Biochemist: One glutamate, on a helix of the bacterial UPF0102 protein B5E84_09530, is ringed by loops from both chains of an antibody Fv.

The target sequence is: MNNRRKGSIREHLAAAYLAEQGLEILEYNYRTARGEIDLVAREGDTLVFVEVKYRKDSRMGFPQEAVTRSKQQTIRQTAAAYLAERTEGAGHPCRFDVVAVLGEEITWIRNAF

The starting Fv is: VH: QVQLQESGPGLVKPSETLSLTCTVSGFSVSDYPWHWVRQAPGKGLEWLGVIYKDEKTKYNTPFTSRLTISVDTSKNQFSLKLSSVTAADTAVYYCARSDNLYFDHWGQGTLVTVSS VL: EIVLTQSPDFQSVTPKEKVTITCRASQSVVNLLHWYQQKPDQSPKLLIKHASTLVSGIPSRFSGSGSGTDFTLTINSLEAEDAATYYCQQSDQYPWTFGQGTKLEIK

The two are predicted to dock like this:
Amino acid sequence: MNNRRKGSIREHLAAAYLAEQGLEILEYNYRTARGEIDLVAREGDTLVFVEVKYRKDSRMGFPQEAVTRSKQQTIRQTAAAYLAERTEGAGHPCRFDVVAVLGEEITWIRNAF
Amino acid sequence: QVQLQESGPGLVKPSETLSLTCTVSGFSVSDYPWHWVRQAPGKGLEWLGVIYKDEKTKYNTPFTSRLTISVDTSKNQFSLKLSSVTAADTAVYYCARSDNLYFDHWGQGTLVTVSS
Amino acid sequence: EIVLTQSPDFQSVTPKEKVTITCRASQSVVNLLHWYQQKPDQSPKLLIKHASTLVSGIPSRFSGSGSGTDFTLTINSLEAEDAATYYCQQSDQYPWTFGQGTKLEIK
């Protein structure tokens, strides 16, 4: 059973896109006191923690811009909490991806940080 | 420019295996999800399944026991095999690519008739 | 499985008139609903992606609207070459599904 809250429209688009690419979507909006992860997915045995970035159009900048170092650290800390809580610390390979949405065009950046 | 071309026998006997190949040019078959869609004469479109970059597959429920989609990267092709066919499997078969959650390229389609 | 129901199944239309085709999903597909045109003996051709985005090269008389469960394809001034069968398709969940089609003919 999917134990997720409904994500935003953009997170829902990103999840559908990743499913099109063969990933299993595990959870939306995993939150702790430390931070939030937009999507948690799985590719094979690898847990994939996904940041969704979006803009309505190019006037607002391109969504492919790097995730800030501070945001990366927050995401890594939140992912560590996910691993402790959901996998009891089992040694799963992990990866941090970005799904960039400009309008309705979607770009997937594997191993973004 | 991406181009997709279906090939295979146009006539298949009942109970045998329908086998089709889609040849891809313009892009590597390893870079995109690839789909099979069919259309019975005078009927609508029916999604059959997809093969992903990692060669895992997902099939429409009625076909899970009969359908195999596979890829041959050395020939830049992907293929469909549908076993135990009946007249109900007579259709035009299309290969298609998806990108950004819609079919952006289609083959021209090939009619397969299942008849004794 | 998400069922897409189009209305009408068939419509005979005078050139220059406005044509409206609807697609209703059995559950929300957000905006992951696309429209294809298919002429006899041809493969489907994408017209509208993501509910409302017109594909490059498609005439501006075509437009799409809607989200969630209710979607509309509009042809604002029908031309003779628009006689075809139109399909909606959702990609929100597997299996991906198509509507049953709407056939447009010219009076």
């Amino acid at each position: 059973m999917n134990n997720r809250r409904k994500g935003s429209i953009r997170e829902h688009l990103a999840a559908a896109y990743l499913a099109e690419q063969g990933l299993e979507i595990l959870e939306y909006n995993y939150r702790t006191a430390r931070g939030e992860i937009d999507l948690v997915a799985r590719e094979g045995d690898t847990l994939v923690f996904v940041e969704v970035k979006y803009r309505k159009d190019s006037r607002m900048g391109f969504p492919q811009e790097a995730v800030t170092r501070s945001k990366q650290q927050t995401i890594r800390q939140t992912a560590a909490a996910y691993l402790a809580e959901r996998t009891e610390g089992a040694g799963h390979p992990c990866r941090f991806d970005v799904v960039a949405v400009l309008g309705e065009e979607i770009t997937w950046i594997r191993n973004a940080f | 420019q991406v181009q997709l071309q279906e090939s295979g026998p146009g006539l298949v006997k009942p109970s045998e295996t329908l086998s089709l190949t889609c040849t891809v040019s313009g892009f590597s078959v390893s870079d995109y999800p690839w789909h099979w869609v069919r259309q019975a004469p005078g009927k609508g479109l029916e999604w059959l399944g997809v093969i992903y970059k990692d060669e895992k597959t997902k099939y429409n429920t009625p076909f899970t026991s009969r359908l195999t989609i596979s890829v041959d990267t050395s020939k830049n092709q992907f293929s469909l095999k549908l076993s135990s066919v009946t007249a109900a499997d007579t259709a035009v078969y299309y290969c298609a690519r998806s990108d950004n959650l819609y079919f952006d390229h289609w083959g021209q389609g090939t009619l397969v008739t299942v008849s004794s | 499985e998400i069922v897409l129901t189009q209305s009408p199944d068939f419509q005979s239309v005078t050139p220059k008139e406005k044509v409206t085709i609807t697609c209703r999903a059995s559950q929300s597909v957000v905006n992951l609903l696309h429209w294809y045109q298919q002429k006899p003996d041809q493969s489907p051709k994408l017209l509208i992606k993501h509910a409302s985005t017109l594909v490059s090269g498609i005439p501006s008389r075509f437009s799409g609207s809607g989200s969630g469960t209710d979607f509309t394809l509009t042809i604002n001034s029908l031309e003779a070459e628009d006689a075809a069968t139109y399909y909606c398709q959702q990609s929100d969940q597997y299996p991906w599904t198509f509507g049953q089609g709407t056939k447009l003919e010219i009076k």

What surrounds that glutamate?

Structural biologist: It is target E20. Heavy S98 and the backbone of heavy L101 hydrogen-bond to it, with heavy P33, heavy Y52, light Y94 and light W96 packed around it. All structures and outcomes here are computed, with no binder made or tested. Antibody residues are marked heavy or light and numbered sequentially along each chain; unmarked residues are the target's.

Biochemist: The first round pairs heavy P33H with light D92S. What happens?

Structural biologist: The proline rests against E20, while the aspartate touches and hydrogen-bonds to H12. The variant is predicted to bind far worse, with no reliable placement on the target. Either mutation could be responsible. The start remains the incumbent, the best design so far.

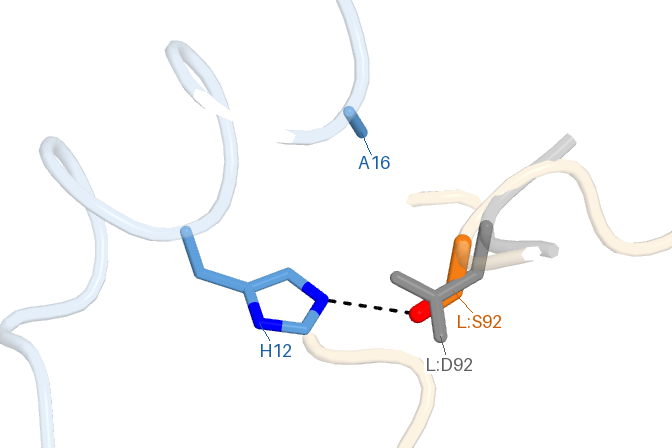
Light D92S is shown near target H12 and A16, with the old side chain gray, the new one orange and target residues blue. In every panel, a dashed line is a polar contact in that particular model; the discussion ignores those that don't recur across predictions.

Biochemist: What about light V30Y?

Structural biologist: The valine lies against I9 and H12. Predicted affinity is higher with tyrosine, making this the incumbent. The ring keeps both contacts and adds a hydrogen bond to H12, which probably outweighs light D92 losing its packing on that histidine.

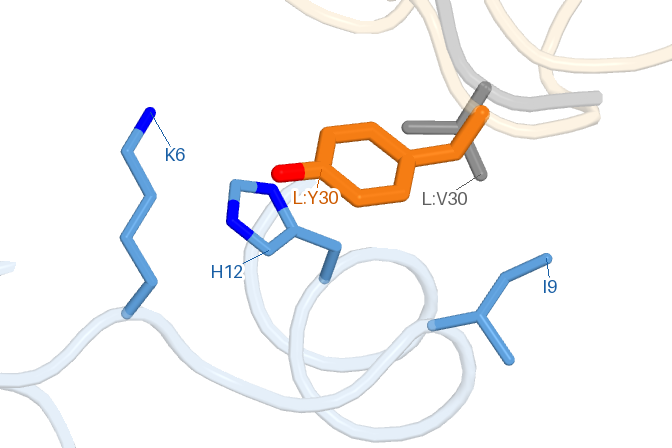
Light V30Y is shown with target K6, I9 and H12.

Biochemist: And heavy Y52W together with light W96N?

Structural biologist: Heavy Y52 covers E20, Q21 and G22, where the helix ends, and light W96 flanks E20. The pair is predicted to destabilize the complex greatly and is dropped. No dependable structure emerges; crowding from the bigger heavy-chain ring and loss of the light-chain ring are both plausible causes.

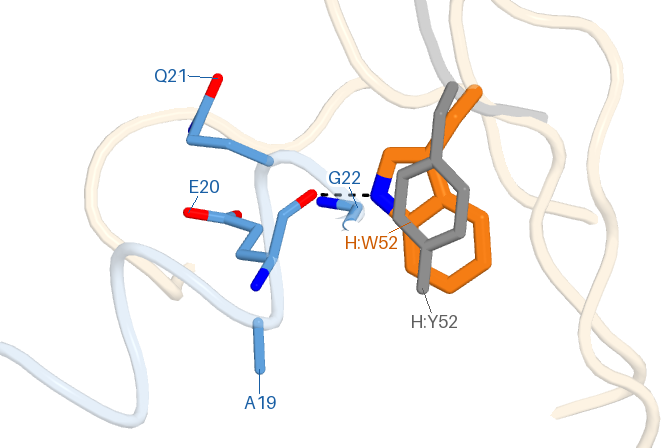
Heavy Y52W is shown beside target A19 through G22.

Biochemist: How does heavy K56T fare?

Structural biologist: This CDR-H2 lysine only grazes G44. Predicted affinity is about the same, so the incumbent stays. Threonine makes no lasting target contact, suggesting a peripheral position.

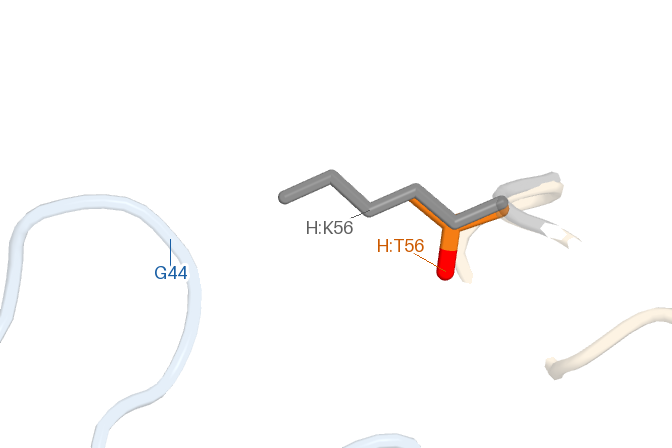
Heavy K56T is shown with target G44.

Biochemist: Suppose light Y30F is combined with light W96T.

Structural biologist: The tyrosine touches I9 and hydrogen-bonds to H12; the tryptophan borders E20. This variant is predicted to bind much worse and is set aside. Its placement is uncertain. It lacks both a hydrogen-bonding hydroxyl and a broad packing surface, and their costs cannot be separated.

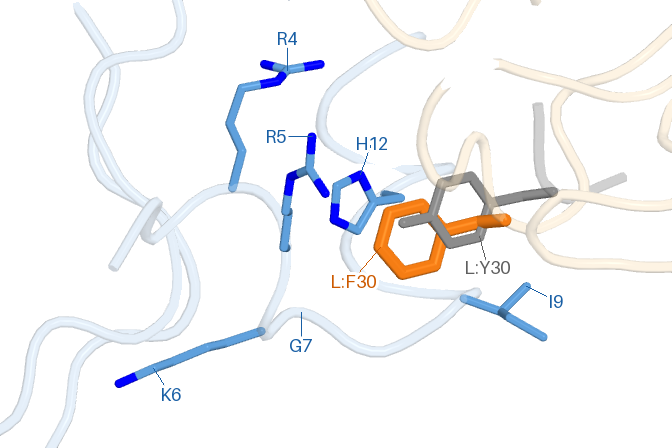
Light Y30F is shown with target residues including K6, I9 and H12.

Biochemist: What do heavy L101P and light D92Y do?

Structural biologist: The leucine, in CDR-H3, lies along L13, A16, Y17 and E20, with its backbone bonded to E20. The aspartate now just brushes H12 and A16. Predicted affinity is far lower, leaving the incumbent in place. There is no trustworthy pose, but proline has no backbone NH to donate, and tyrosine may also crowd the helix.

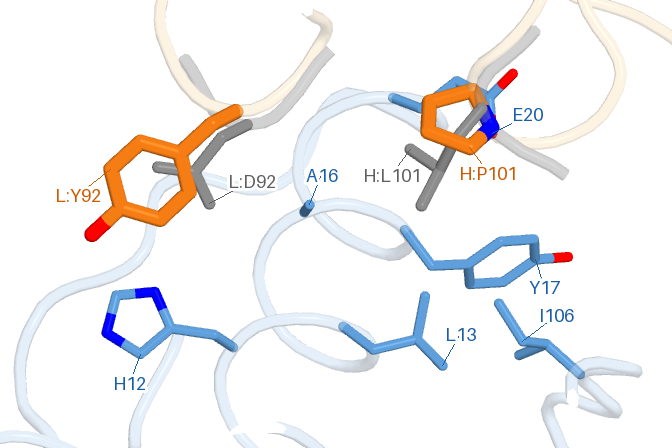
Heavy L101P and light D92Y are laid onto the earlier design's pose, near target H12, A16, Y17 and E20.

Biochemist: Next is light N31T. Where does that sit?

Structural biologist: In CDR-L1, where the asparagine scarcely reaches I9. The mutation is predicted to stabilize the complex and is carried forward. Threonine has no persistent target contact, so the contacts do not explain the gain.

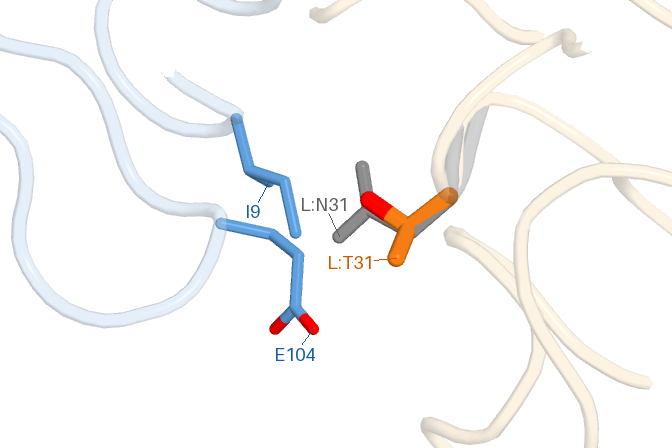
Light N31T is shown with target I9 and E104.

Biochemist: And light Y94F?

Structural biologist: In the incumbent, this CDR-L3 tyrosine leans on A19. The phenylalanine version is predicted to bind better and takes over. Its ring packs against E20, perhaps settling more easily there without a hydroxyl to accommodate.

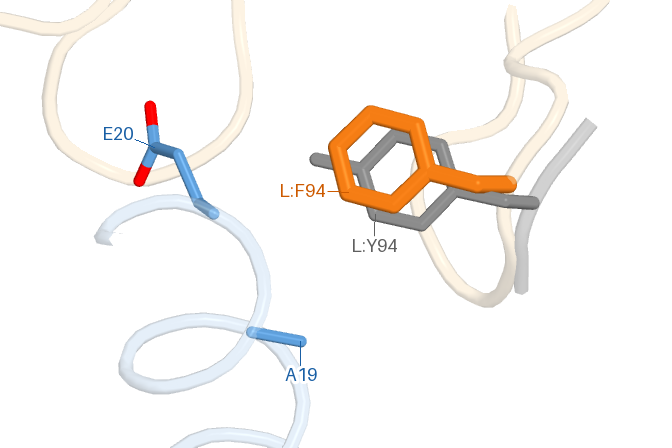
Light Y94F is shown beside target A19 and E20.

Biochemist: What comes of heavy Y52F with heavy L101R?

Structural biologist: The tyrosine spans E20 to G22, and the leucine meets L13, A16, Y17 and E20. Predicted affinity is higher, and both mutations join the incumbent. Phenylalanine preserves the tyrosine's contacts. Arginine keeps the backbone bond to E20, packs against A16, Y17, E20 and I106, and hydrogen-bonds to the backbones of L13 and E104. Nearby, heavy N100 gains bonds to E20 and E104, and light L32 reaches A16. Arginine seems well suited, with a stem for packing and a tip for carbonyl oxygens, but this round cannot divide the credit.

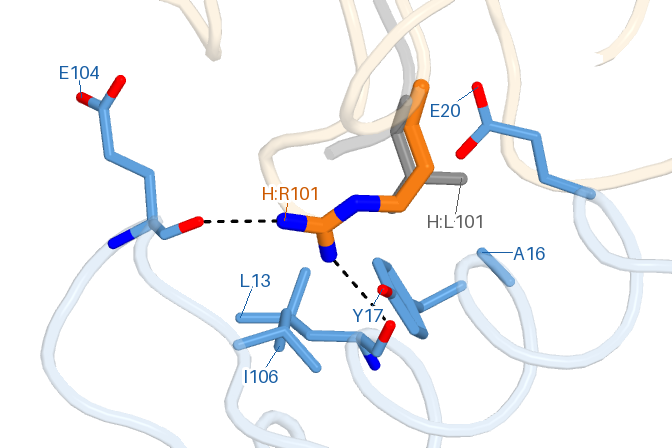
Heavy L101R is shown among target L13, A16, Y17, E20, E104 and I106.

Biochemist: How about light F94R?

Structural biologist: The phenylalanine now covers A19 and E20. Arginine is predicted to destabilize the complex severely, so phenylalanine stays. No clear binding arrangement results. Presumably a positive charge near the glutamate cannot replace a flat ring against the helix.

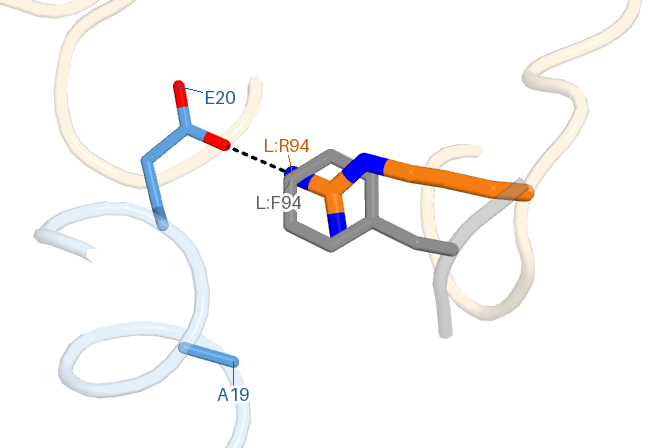
Light F94R is shown with target A19 and E20.

Biochemist: Then heavy P33N with light T53I?

Structural biologist: The proline contacts E20, while the threonine, in CDR-L2, touches and hydrogen-bonds to E104. Predicted affinity is much lower, and neither mutation is kept. Asparagine bonds to the E20 backbone. Isoleucine still touches E104 but cannot hydrogen-bond, and the incumbent's salt bridge from light K49 to E104 disappears. Those losses, or the loss of proline's packing and rigidity, may outweigh the new bond.

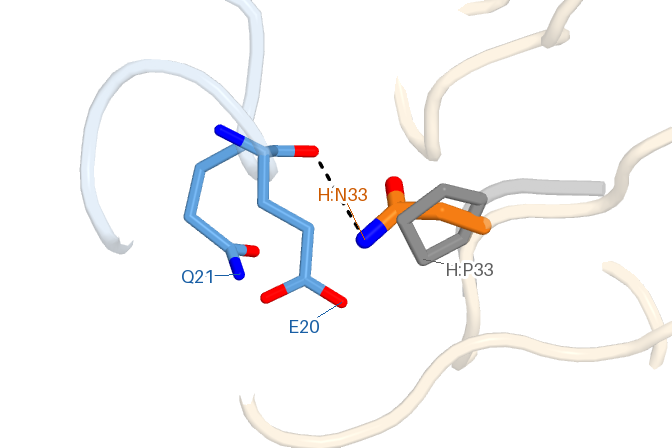
Heavy P33N is shown near target E20 and Q21.

Biochemist: What happens with heavy N100L and light Y30R?

Structural biologist: The asparagine bonds through its backbone to E20 and also bonds to the backbone of E104. The tyrosine engages I9 and H12. The pair is predicted to bind far worse than the incumbent and yields no convincing pose. Losing either the asparagine's amide or the tyrosine's ring could account for that.

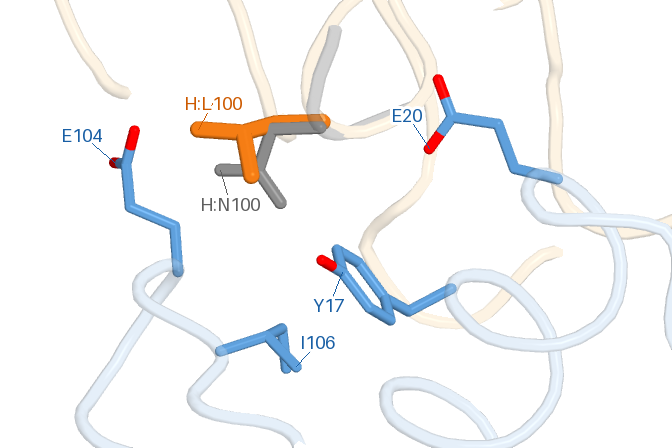
Heavy N100L is laid onto the earlier design's pose, with target Y17, E20, E104 and I106.

Biochemist: And heavy R101F alone?

Structural biologist: The arginine lies along the helix and links the backbones of L13 and E104. With phenylalanine, predicted affinity is lower, so arginine remains. The ring still meets A16, Y17 and I106, and the backbone bond to E20 survives, but the link is gone. So are the light Y30 bond to H12, light L32 packing on A16 and the light K49 salt bridge, although light D92 re-engages H12. Arginine's polar tip apparently supplies something packing alone does not.

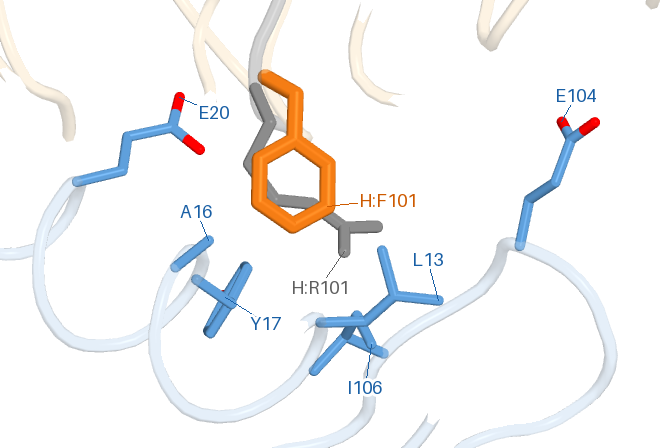
Heavy R101F is shown among target L13, A16, Y17, E20, E104 and I106.

Biochemist: What about heavy N100Y plus light T31Y?

Structural biologist: The asparagine connects E20 and E104, while the threonine now skims L13. These mutations are predicted to destabilize the complex greatly, and the incumbent holds. Either bulky ring might fit poorly, though without a reliable structure that is conjecture.

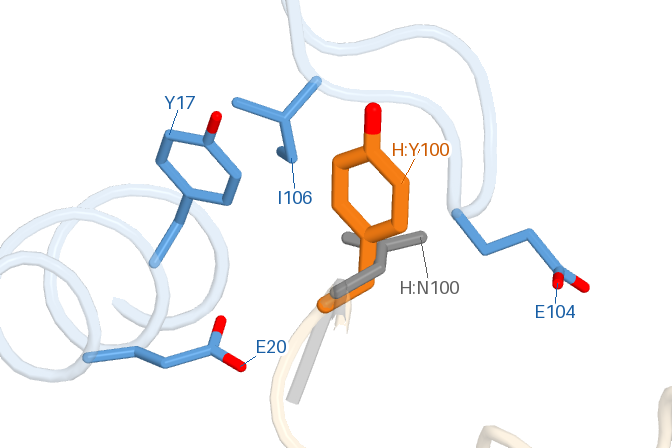
Heavy N100Y is laid onto the earlier design's pose, near target Y17, E20, E104 and I106.

Biochemist: How does heavy N100G do with light Y30L?

Structural biologist: Here too the asparagine bonds to E20 and E104, and the tyrosine sits on I9 and H12. The variant is predicted to bind much worse and is discarded. Its position on the target is unresolved. Glycine may loosen CDR-H3, and leucine cannot reproduce the bond to H12; either could matter.

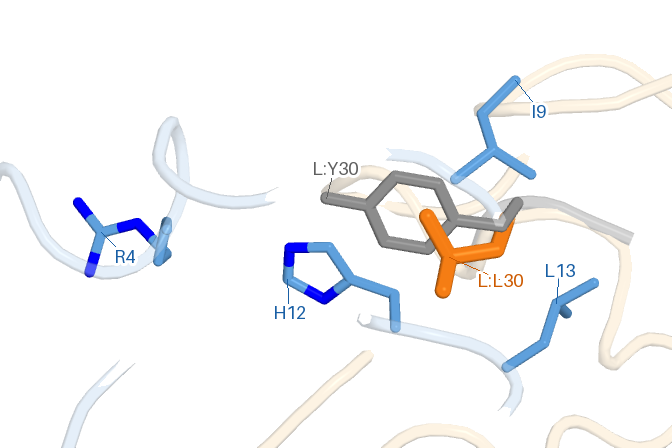
Light Y30L is laid onto the earlier design's pose, with target R4, I9, H12 and L13.

Biochemist: What does heavy F52D change?

Structural biologist: It replaces the ring covering E20, Q21 and G22. Predicted affinity is far lower than the incumbent's. Aspartate reaches only G22, heavy D99 and heavy N100 lose their backbone bonds to E20, and light L32 leaves A16. Heavy D54 also ends up near the like-charged E43. Lost packing and extra negative charge beside an acidic surface probably both contribute.

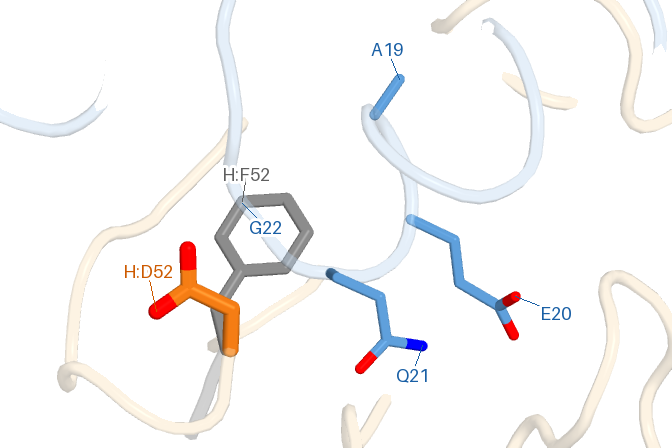
Heavy F52D is shown beside target A19 through G22.

Biochemist: And heavy F52H with heavy S98D?

Structural biologist: That same ring covers the helix end, and the serine hydrogen-bonds to E20. Together the mutations are predicted to bind far worse, so neither is adopted. No pose is credible. Aspartate would likely repel E20, though the smaller, more polar histidine may share the blame.

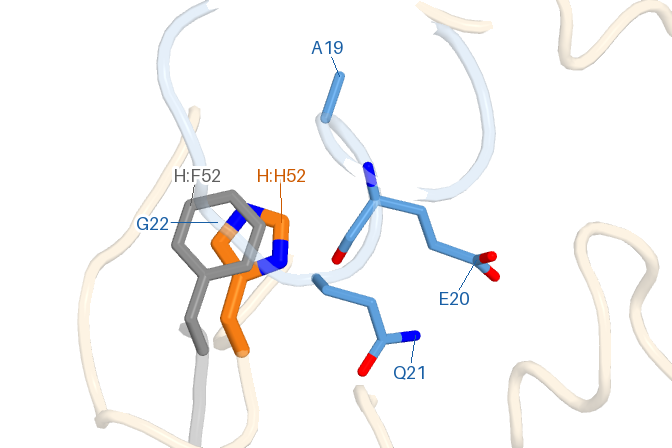
Heavy F52H is shown with target A19 through G22.

Biochemist: What about light T31A?

Structural biologist: The threonine has only a glancing contact with L13. Alanine is predicted to destabilize the complex sharply, so threonine stays. Alanine just grazes E104. Elsewhere, heavy N100 trades its bonds to E20 and E104 for packing on Y17 and E105 and a bond to E105, and light Y30 loses its bond to H12. The threonine may help position the loops, since its own contacts do not explain so large an effect.

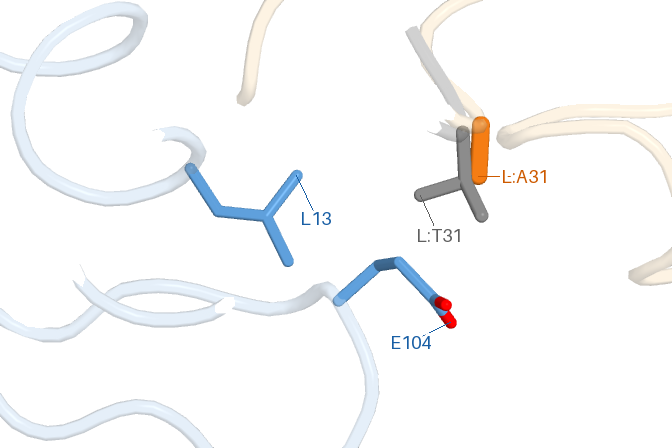
Light T31A is shown with target L13 and E104.

Biochemist: Which design is best overall?

Structural biologist: The incumbent carrying heavy Y52F, heavy L101R, light V30Y, light N31T and light Y94F. It is predicted to bind far better than the start, with a confidently modelled interface.

Its sequence is: VH: QVQLQESGPGLVKPSETLSLTCTVSGFSVSDYPWHWVRQAPGKGLEWLGVIFKDEKTKYNTPFTSRLTISVDTSKNQFSLKLSSVTAADTAVYYCARSDNRYFDHWGQGTLVTVSS VL: EIVLTQSPDFQSVTPKEKVTITCRASQSVYTLLHWYQQKPDQSPKLLIKHASTLVSGIPSRFSGSGSGTDFTLTINSLEAEDAATYYCQQSDQFPWTFGQGTKLEIK

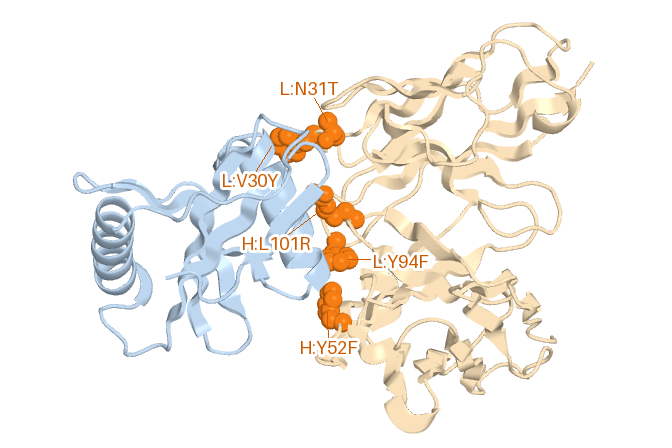
The whole final complex is shown with the target pale blue, the binder pale orange and side chains that differ from the start as orange spheres.

Biochemist: So what does this target want from a binder?

Structural biologist: The predictions favor enclosing E20 with hydrogen-bond donors and rings. Heavy S98 and the backbone of heavy D99 through R101 supply the bonds, while heavy P33, heavy F52, light F94 and light W96 supply the packing. Arginine is favored at heavy 101, lying along the helix and reaching the backbones of L13 and E104. Tyrosine suits light 30, against I9 and H12, with threonine beside it at light 31 and light L32 on L13 and A16. Around E104, the favored partners are polar: heavy N100, light K49 and light T53.

The predictions argue against trading the rings for aspartate at heavy 52 or arginine at light 94, removing the polar tip at heavy 101, or trimming light 31 to alanine. Heavy P33, heavy S98, heavy N100, light T53 and light W96 also look worth preserving, although the evidence there comes only from paired mutations.